The target is a CDI immunity protein domain-containing protein from Photorhabdus.

Target sequence: MNKEQISWLMTTKDYLYQDHGRDLYDVIYATLSEDKMSYKLFLKMASEGHGFSPSEGFSYALDQDWDIPEEFNEVTFFLGEYESLSISPNHFVQLMQYITDAYIQAYPNDKASVELYMEQLRERYP

Starting nanobody, numbered sequentially along its chain: QVQLQESGGGLVQAGGSLRLSCVASGRISRKYVTVWFRQAPGKERKFVAAILSKRTNYAESVKGRFTISRDNAKNTVHLQMNSLKPEDTAVYYCHSYRSSLGEHYWGKGTQVTVSS

Predicted starting complex, target first:
């Protein structure tokens, strides 16, 4: 992945690392830097309640990954042999909004689609 | 108190199969992440596979050969190991956790030995 193509994401790192978003940043960074999918598709999957596994030992799970989605009450990360901290679904939405705002600055032509996905995500995890 | 017990290890010829089980004495629900690690003599412990409910993740060295699964009725996580290679020889450990509760449990390990 070209560093310029993901430089917009890198601007979010300090905020996310300081606001319990380290694991989320790392999953998204791994996803984009290894060309696993676009940010727009990542956000769409999240808005539909699906997590992702960008590499071995790196995963996160949303409600549709649970056997009983109605029991979903925490966003869980799998980060190899390192323990990670879960975050609340509401905090996950807040962090995803912050990241999406940076994405829109870099890709303004995608604004309508990612704002739709963010609205769907907010409705899923109020 | 939850305790984990691994079983199903043993000696097997290359190309063979084994099925490991990780049984919890207390309720370890579908909300827990369960991870298999392995450690060969003199080597670092390495990730093998993980499961949380429907989501699974595998080390590249085992992908396509190993399958992790959960039997919630029996409070058991399995690791089906096919097409075994001598390089798979190790002690296999299960680890279950739910980080929001600060709960972490380890098994004592089960030996897998694959002869050439």
């Amino acid at each position: 992945m070209n560093k310029e193509q993901i430089s917009w994401l890198m601007t979010t790192k300090d905020y996310l690392y300081q606001d319990h978003g380290r694991d989320l940043y790392d999953v998204i960074y791994a996803t984009l830097s290894e060309d696993k999918m676009s940010y727009k598709l990542f956000l769409k999957m999240a808005s539909e309640g699906h997590g992702f596994s960008p590499s071995e030992g790196f995963s996160y799970a949303l409600d549709q990954d649970w056997d009983i989605p109605e029991e979903f009450n925490e966003v869980t990360f799998f980060l190899g042999e390192y323990e990670s901290l879960s975050i609340s679904p509401n905090h996950f939405v807040q962090l995803m909004q912050y990241i999406t705002d940076a994405y829109i600055q870099a890709y303004p032509n995608d604004k309508a689609s990612v704002e739709l996905y963010m609205e769907q995500l907010r409705e899923r995890y109020p | 108190q939850v305790q984990l017990q691994e079983s199903g290890g043993g000696l097997v010829q290359a190309g063979g199969s084994l099925r490991l089980s990780c049984v919890a004495s207390g309720r370890i629900s579908r909300k827990y992440v369960t991870v298999w690690f392995r450690q060969a003599p003199g080597k670092e412990r390495k990730f093998v596979a993980a499961i949380l409910s429907k989501r699974t993740n595998y080390a590249e060295s085992v992908k396509g050969r190993f399958t992790i699964s959960r039997d919630n009725a029996k409070n058991t996580v399995h690791l089906q190991m096919n097409s075994l290679k001598p390089e798979d020889t190790a002690v296999y450990y299960c680890h279950s956790y739910r980080s929001s509760l600060g709960e972490h449990y380890w098994g004592k390990g089960t030996q897998v030995t694959v002869s050439s």

Every structure and binding verdict here is computed rather than measured.

What does N57H do to affinity? The binder's Asn57, in CDR2, hydrogen-bonds to target Ser59 and to the backbone of Ser55, Gly57 and Phe58. Predicted affinity falls sharply, and the design has no reliable bound structure. In these surroundings, a bulkier ring probably cannot reproduce the small amide's hydrogen bonds.

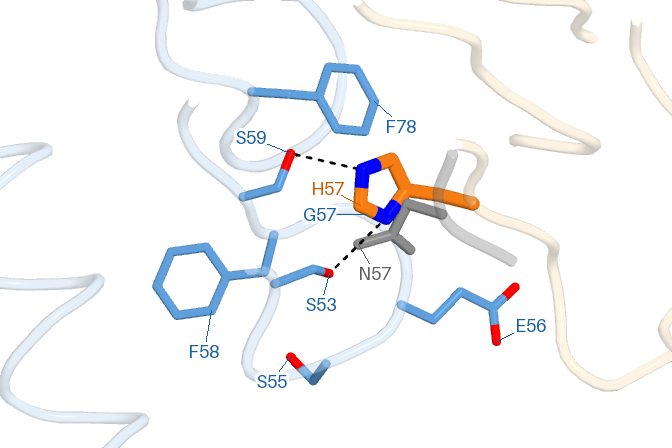
N57H is shown with the old side chain in gray, the new one in orange, and target residues including Ser55, Gly57 and Ser59 in blue. In every panel, a dashed line is a polar contact in that particular model; the text counts only contacts that most of the models share.

Does Y58L improve on the parent sequence, whose CDR2 Tyr58 only grazes target Glu56? Yes, it is a predicted improvement and is carried forward. Leucine is just as peripheral, while binder Arg55 gains contact with target Phe78, so the benefit may be indirect.

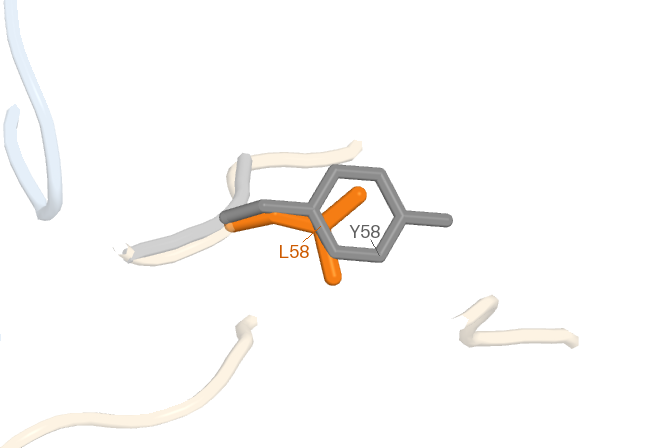
Y58L is shown, with no target residue near enough to draw.

Is R55K+Y97R+R98Y neutral for binding? Binder Arg55, in CDR2, forms a salt bridge with target Asp65 and hydrogen-bonds to Ser53 and the Gly51 and Tyr60 backbones. In CDR3, Tyr97 skims target Phe77 to Leu79, and Arg98 pairs with target Glu74. No, it is predicted to be highly detrimental, leaving no dependable pose. Losing either arginine's bonds could matter, but no replacement can be singled out.

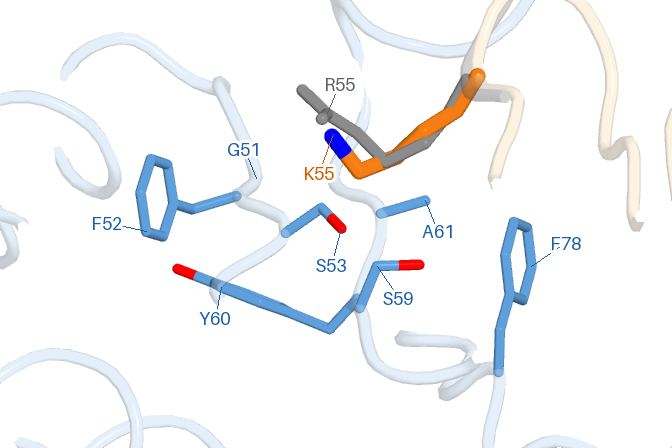
R55K is shown near target Gly51, Ser53 and Tyr60.

True or false: A50E, at a CDR2 alanine resting against target Phe78, weakens binding? True, the design is predicted to bind far less well and cannot be placed with confidence. A larger, charged side chain likely fits poorly against that nonpolar ring.

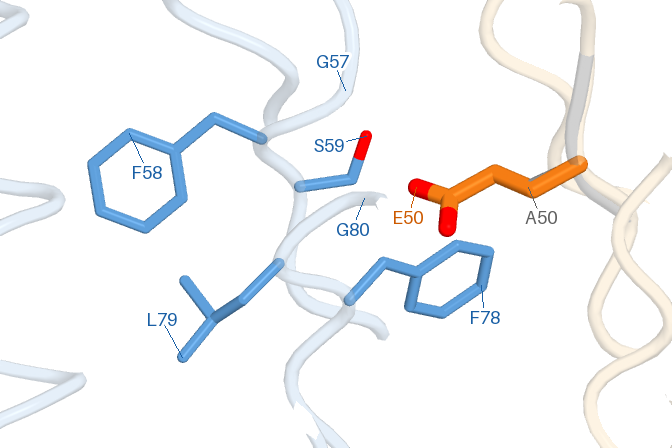
A50E is overlaid on the parent's pose, near target Ser59, Phe78 and Gly80.

Is the interaction likely to be reinforced by L52F, where CDR2 Leu52 lies against target Thr76 and Phe78? No, the modelled interaction is undermined. Phenylalanine keeps those neighbours and also reaches target Ala61 and Trp66, so the contacts alone do not explain the loss.

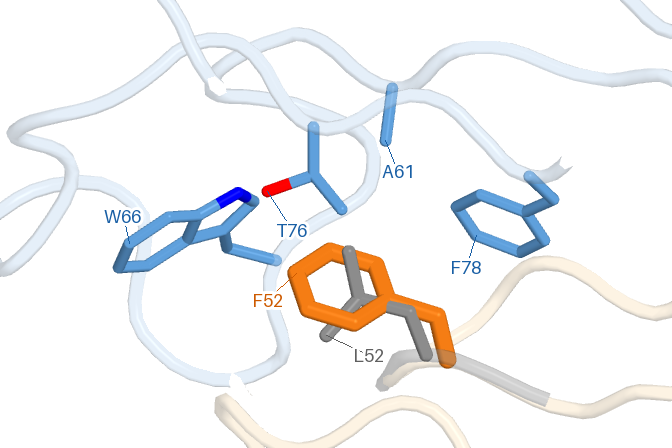
L52F is shown with target Ala61, Trp66, Thr76 and Phe78.

Which label fits R30I+K31Q+H104N: beneficial, detrimental or neutral? In CDR1, Arg30 pairs with target Asp67 and touches Ile68, while Lys31 leans on target Trp66. CDR3 His104 hydrogen-bonds to target Glu83. The prediction is strongly detrimental. Gln31 and Asn104 keep their partners, but Ile30 merely touches target Asp67, and binder Leu52 and Arg55 lose target Phe78. The missing salt bridge may contribute, though the three effects cannot be separated.

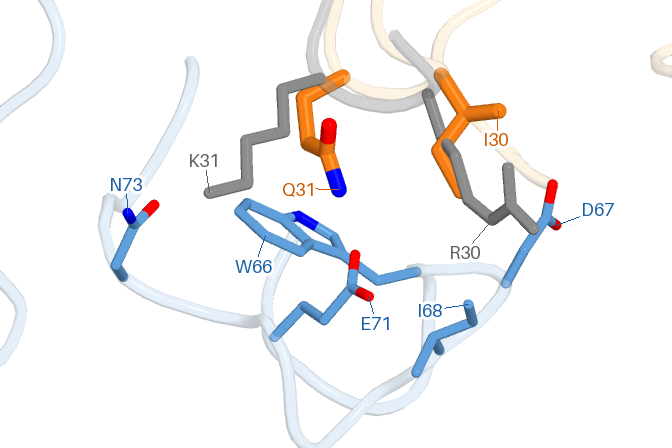
R30I+K31Q is shown near target Trp66, Asp67, Ile68 and Glu71.

How does K54R+R98Y+S99N affect affinity? CDR2 Lys54 touches target Asp65 and Trp66, with a backbone-to-backbone hydrogen bond to Asp65. In CDR3, Arg98 pairs with target Glu74, and Ser99 bonds to the target backbone at Ser84 and Ser86. Computed affinity drops steeply, and no trustworthy complex emerges. Removing the Glu74 salt bridge is a plausible cause, but R98Y is not tested alone.

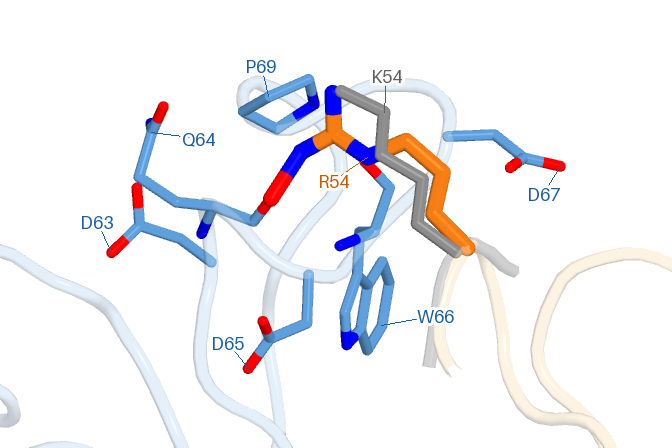
K54R is shown beside target Gln64, Asp65, Trp66 and Asp67.

Would L52Q, replacing the binder leucine against target Thr76 and Phe78, improve on the parent sequence? No, it is predicted to be a large step backward, with the binding geometry unresolved. A polar amide probably suits this largely nonpolar patch poorly.

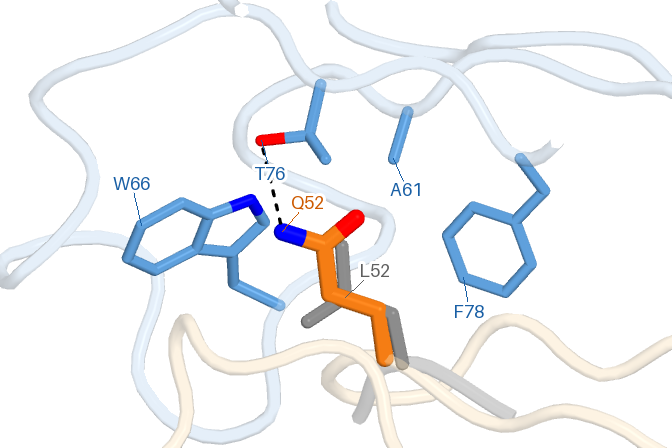
L52Q is shown with target Ala61, Trp66, Thr76 and Phe78.

Is A59L a neutral change at CDR2 Ala59, which brushes target Glu56? No, it is predicted to be very detrimental. Leucine makes the same glancing contact, so the interface offers no clear explanation.

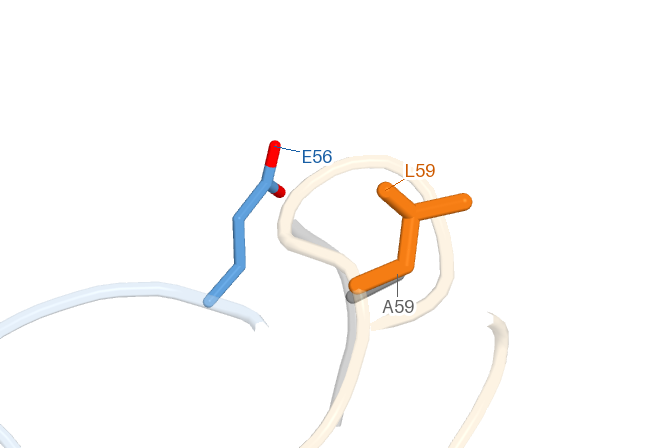
A59L is shown next to target Glu56.

True or false: with S53F, the binder falls behind the parent sequence? Its CDR2 Ser53 touches target Trp66 and Asp67 and hydrogen-bonds to the Asp67 backbone. False, it is predicted to bind better, and S53F joins Y58L in the parent sequence. The ring lies against target Ala61, Trp66 and Thr76, and burying this surface apparently outweighs the lost hydrogen bond.

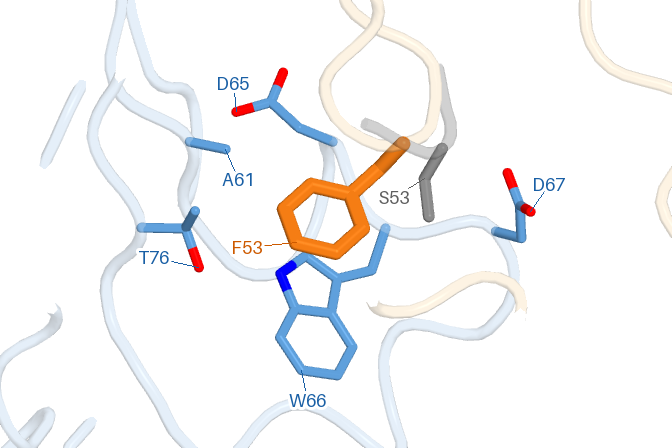
S53F is shown among target Ala61, Trp66, Asp67 and Thr76.

Does N57H reinforce the interaction in this new parent sequence? Binder Asn57 still bonds to target Ser59 and the neighbouring backbone. No, predicted binding is badly undermined, again without a credible pose. Phe53 evidently does not suffice to accommodate the histidine.

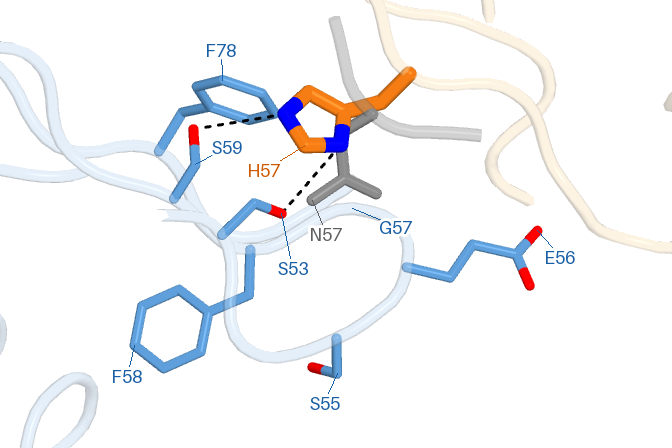
N57H is shown near target Ser55, Gly57, Phe58 and Ser59.

Is R55K alone beneficial, detrimental or neutral? Binder Arg55 pairs with target Asp65, hydrogen-bonds to target Ser53 and the Gly51 backbone, and touches target Phe52. It is severely detrimental in the prediction, and the binder's placement becomes uncertain. Lysine keeps the charge, which suggests that arginine's reach and branched hydrogen-bonding group are what matter.

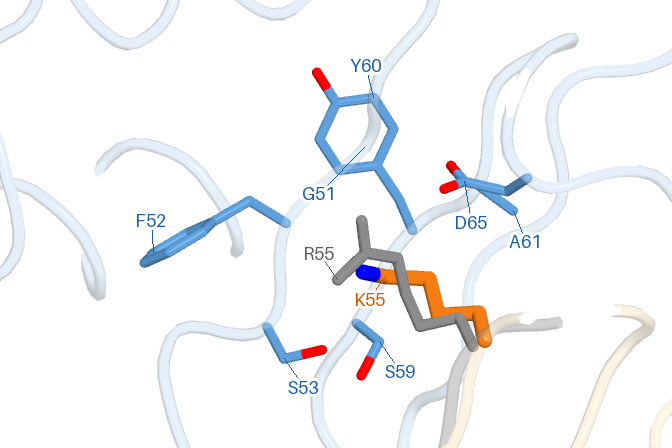
R55K is shown with target Gly51, Phe52, Ser53 and Asp65.

What is the effect of L52F now that binder Phe53 is next door? Binder Leu52 here contacts target Ser59 and Phe78. There is no discernible effect on predicted affinity, and the parent sequence stays. The new ring meets target Ala61, Trp66, Thr76 and Phe78, while CDR1 loses packing against target Asp67 and Glu71. Gains and losses may cancel, and the milder result suggests that this position depends on its neighbours.

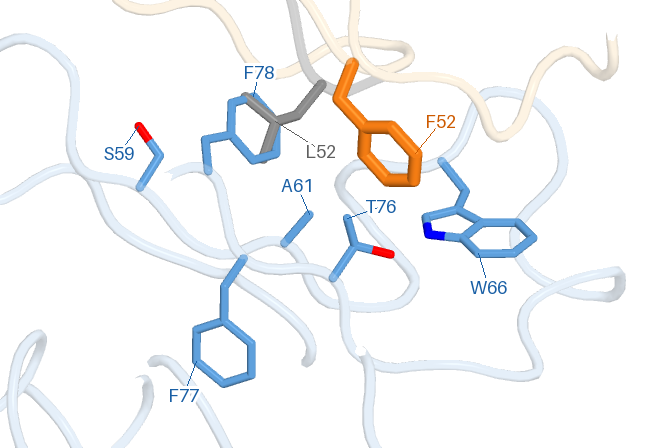
L52F is shown among target Ser59, Ala61, Trp66, Thr76 and Phe78.

Is S100N an improvement at CDR3 Ser100, which hydrogen-bonds to target Glu74? No, predicted binding takes a large step backward. Asparagine instead touches target Leu85 and Ser86 and bonds to the Ser86 backbone. These contacts seem a poor exchange for a short hydroxyl's bond to a carboxylate.

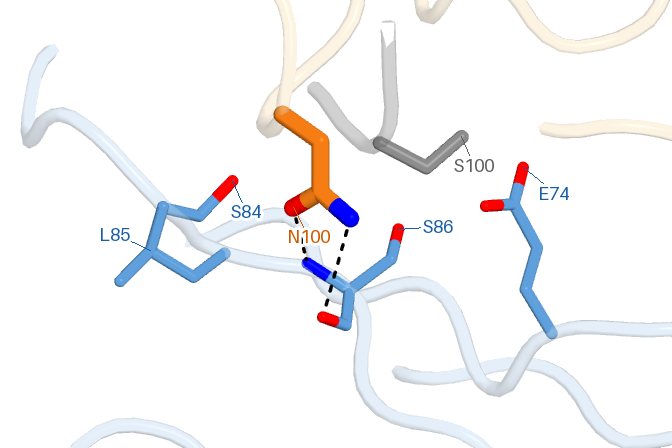
S100N is shown near target Glu74, Leu85 and Ser86.

Is F53M neutral, replacing the binder ring against target Ala61, Trp66 and Thr76? No, it is expected to weaken binding greatly. Methionine keeps Trp66 and Thr76 but loses Ala61. A flexible chain, although nonpolar, probably fills this site less well than a flat, rigid ring.

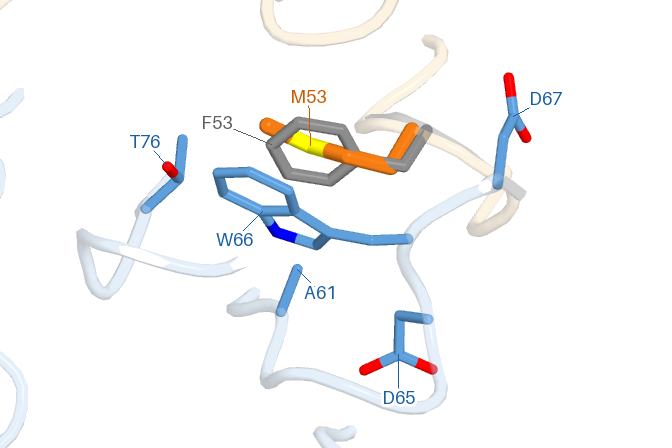
F53M is shown with target Ala61, Trp66 and Thr76.

True or false: K54V binds less well than the parent sequence? Binder Lys54 runs along target Asp65, Trp66 and Asp67 and bonds to the Gln64 and Asp65 backbones. True, modelled binding is far weaker, with no convincing docked arrangement. Short, branched valine likely lacks the reach and charge that suit this acidic stretch, and may disturb the backbone pairing.

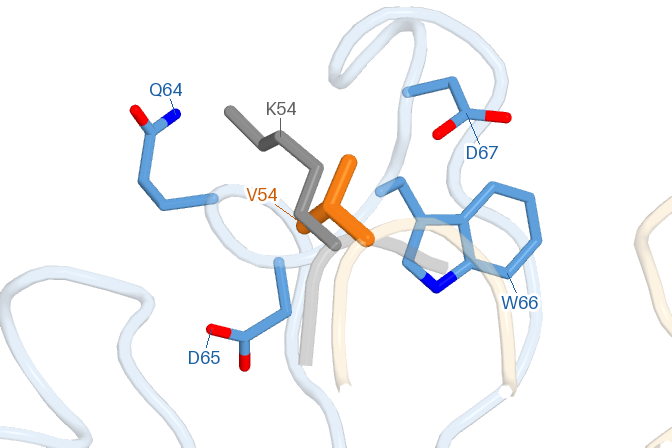
K54V is shown beside target Gln64, Asp65, Trp66 and Asp67.

Is the interaction likely to be reinforced by I51Q+L52F+N57H? In CDR2, Ile51 has no lasting target contact, Leu52 touches target Ser59 and Phe78, and Asn57 bonds to target Ser59 and the nearby backbone. Yes, it is predicted to be reinforced, and all three replacements are kept. Binder Gln51 still makes no steady contact, but binder Phe52 spreads across target Ser59 to Ala61 and Thr76 to Phe78. Binder His57 hydrogen-bonds to target Glu56 and Ser59 and touches Phe78, while binder Arg55 leaves target Gly51 and Phe52 and bonds to Ser59. In the same parent sequence, L52F alone is neutral and N57H alone is very harmful, so the replacements appear to depend on one another. Gln51 might reshape the loop, but its role is not isolated.

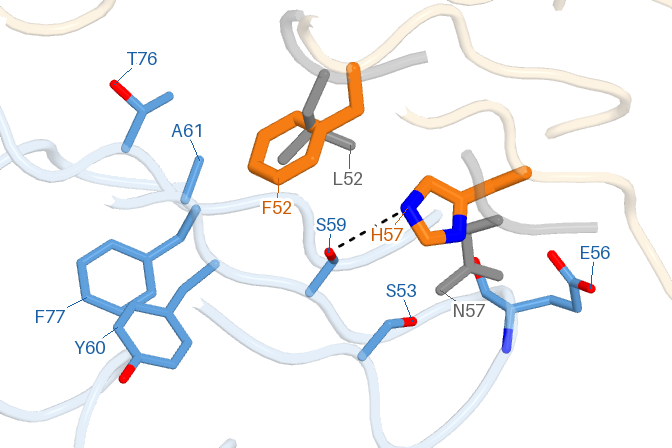
L52F+N57H is shown with target Glu56, Ser59, Tyr60, Ala61, Thr76 and Phe77.

The best design overall carries I51Q+L52F+S53F+N57H+Y58L. It has a confidently modelled interface and is predicted to bind far better than the starting nanobody.

Final sequence: QVQLQESGGGLVQAGGSLRLSCVASGRISRKYVTVWFRQAPGKERKFVAAQFFKRTHLAESVKGRFTISRDNAKNTVHLQMNSLKPEDTAVYYCHSYRSSLGEHYWGKGTQVTVSS

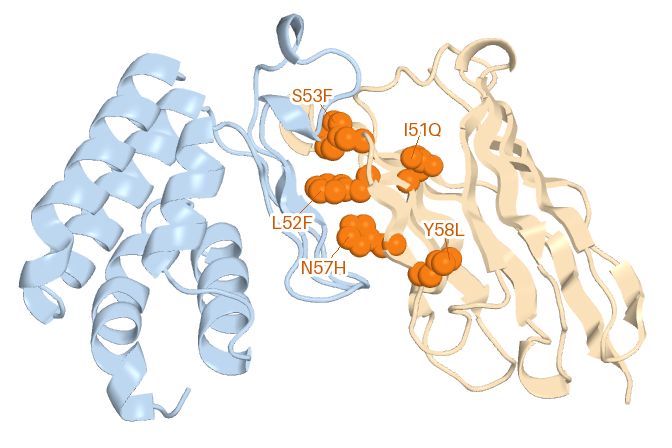
The final complex is shown with the target in pale blue, the binder in pale orange, and side chains that differ from the start as orange spheres.

The predictions favor a binder whose CDR2 covers the target's nonpolar patch around Ala61, Trp66, Thr76 and Phe78. On the binder, that means small alanine at 50, an aromatic ring at 53 and a nonpolar residue at 52. Position 57 needs a hydrogen-bonding partner for target Ser59: asparagine, or histidine when accompanied by binder Gln51 and Phe52. Leucine is preferred to tyrosine at 58, for reasons that remain unclear.

Around that core, the predictions favor basic and hydrogen-bonding side chains facing the target's acids: binder Lys54 and Arg55 at target Asp65, and binder Ser100 at target Glu74. The binder's Arg30 and Arg98 also look worth keeping, although that evidence comes only from combined replacements. They disfavor glutamate at binder position 50, glutamine at 52, methionine at 53, valine at 54, lysine at 55, leucine at 59 and asparagine at 100. Neighbouring CDR2 replacements are best judged together, since one that lowers predicted affinity alone can belong to a combination that raises it.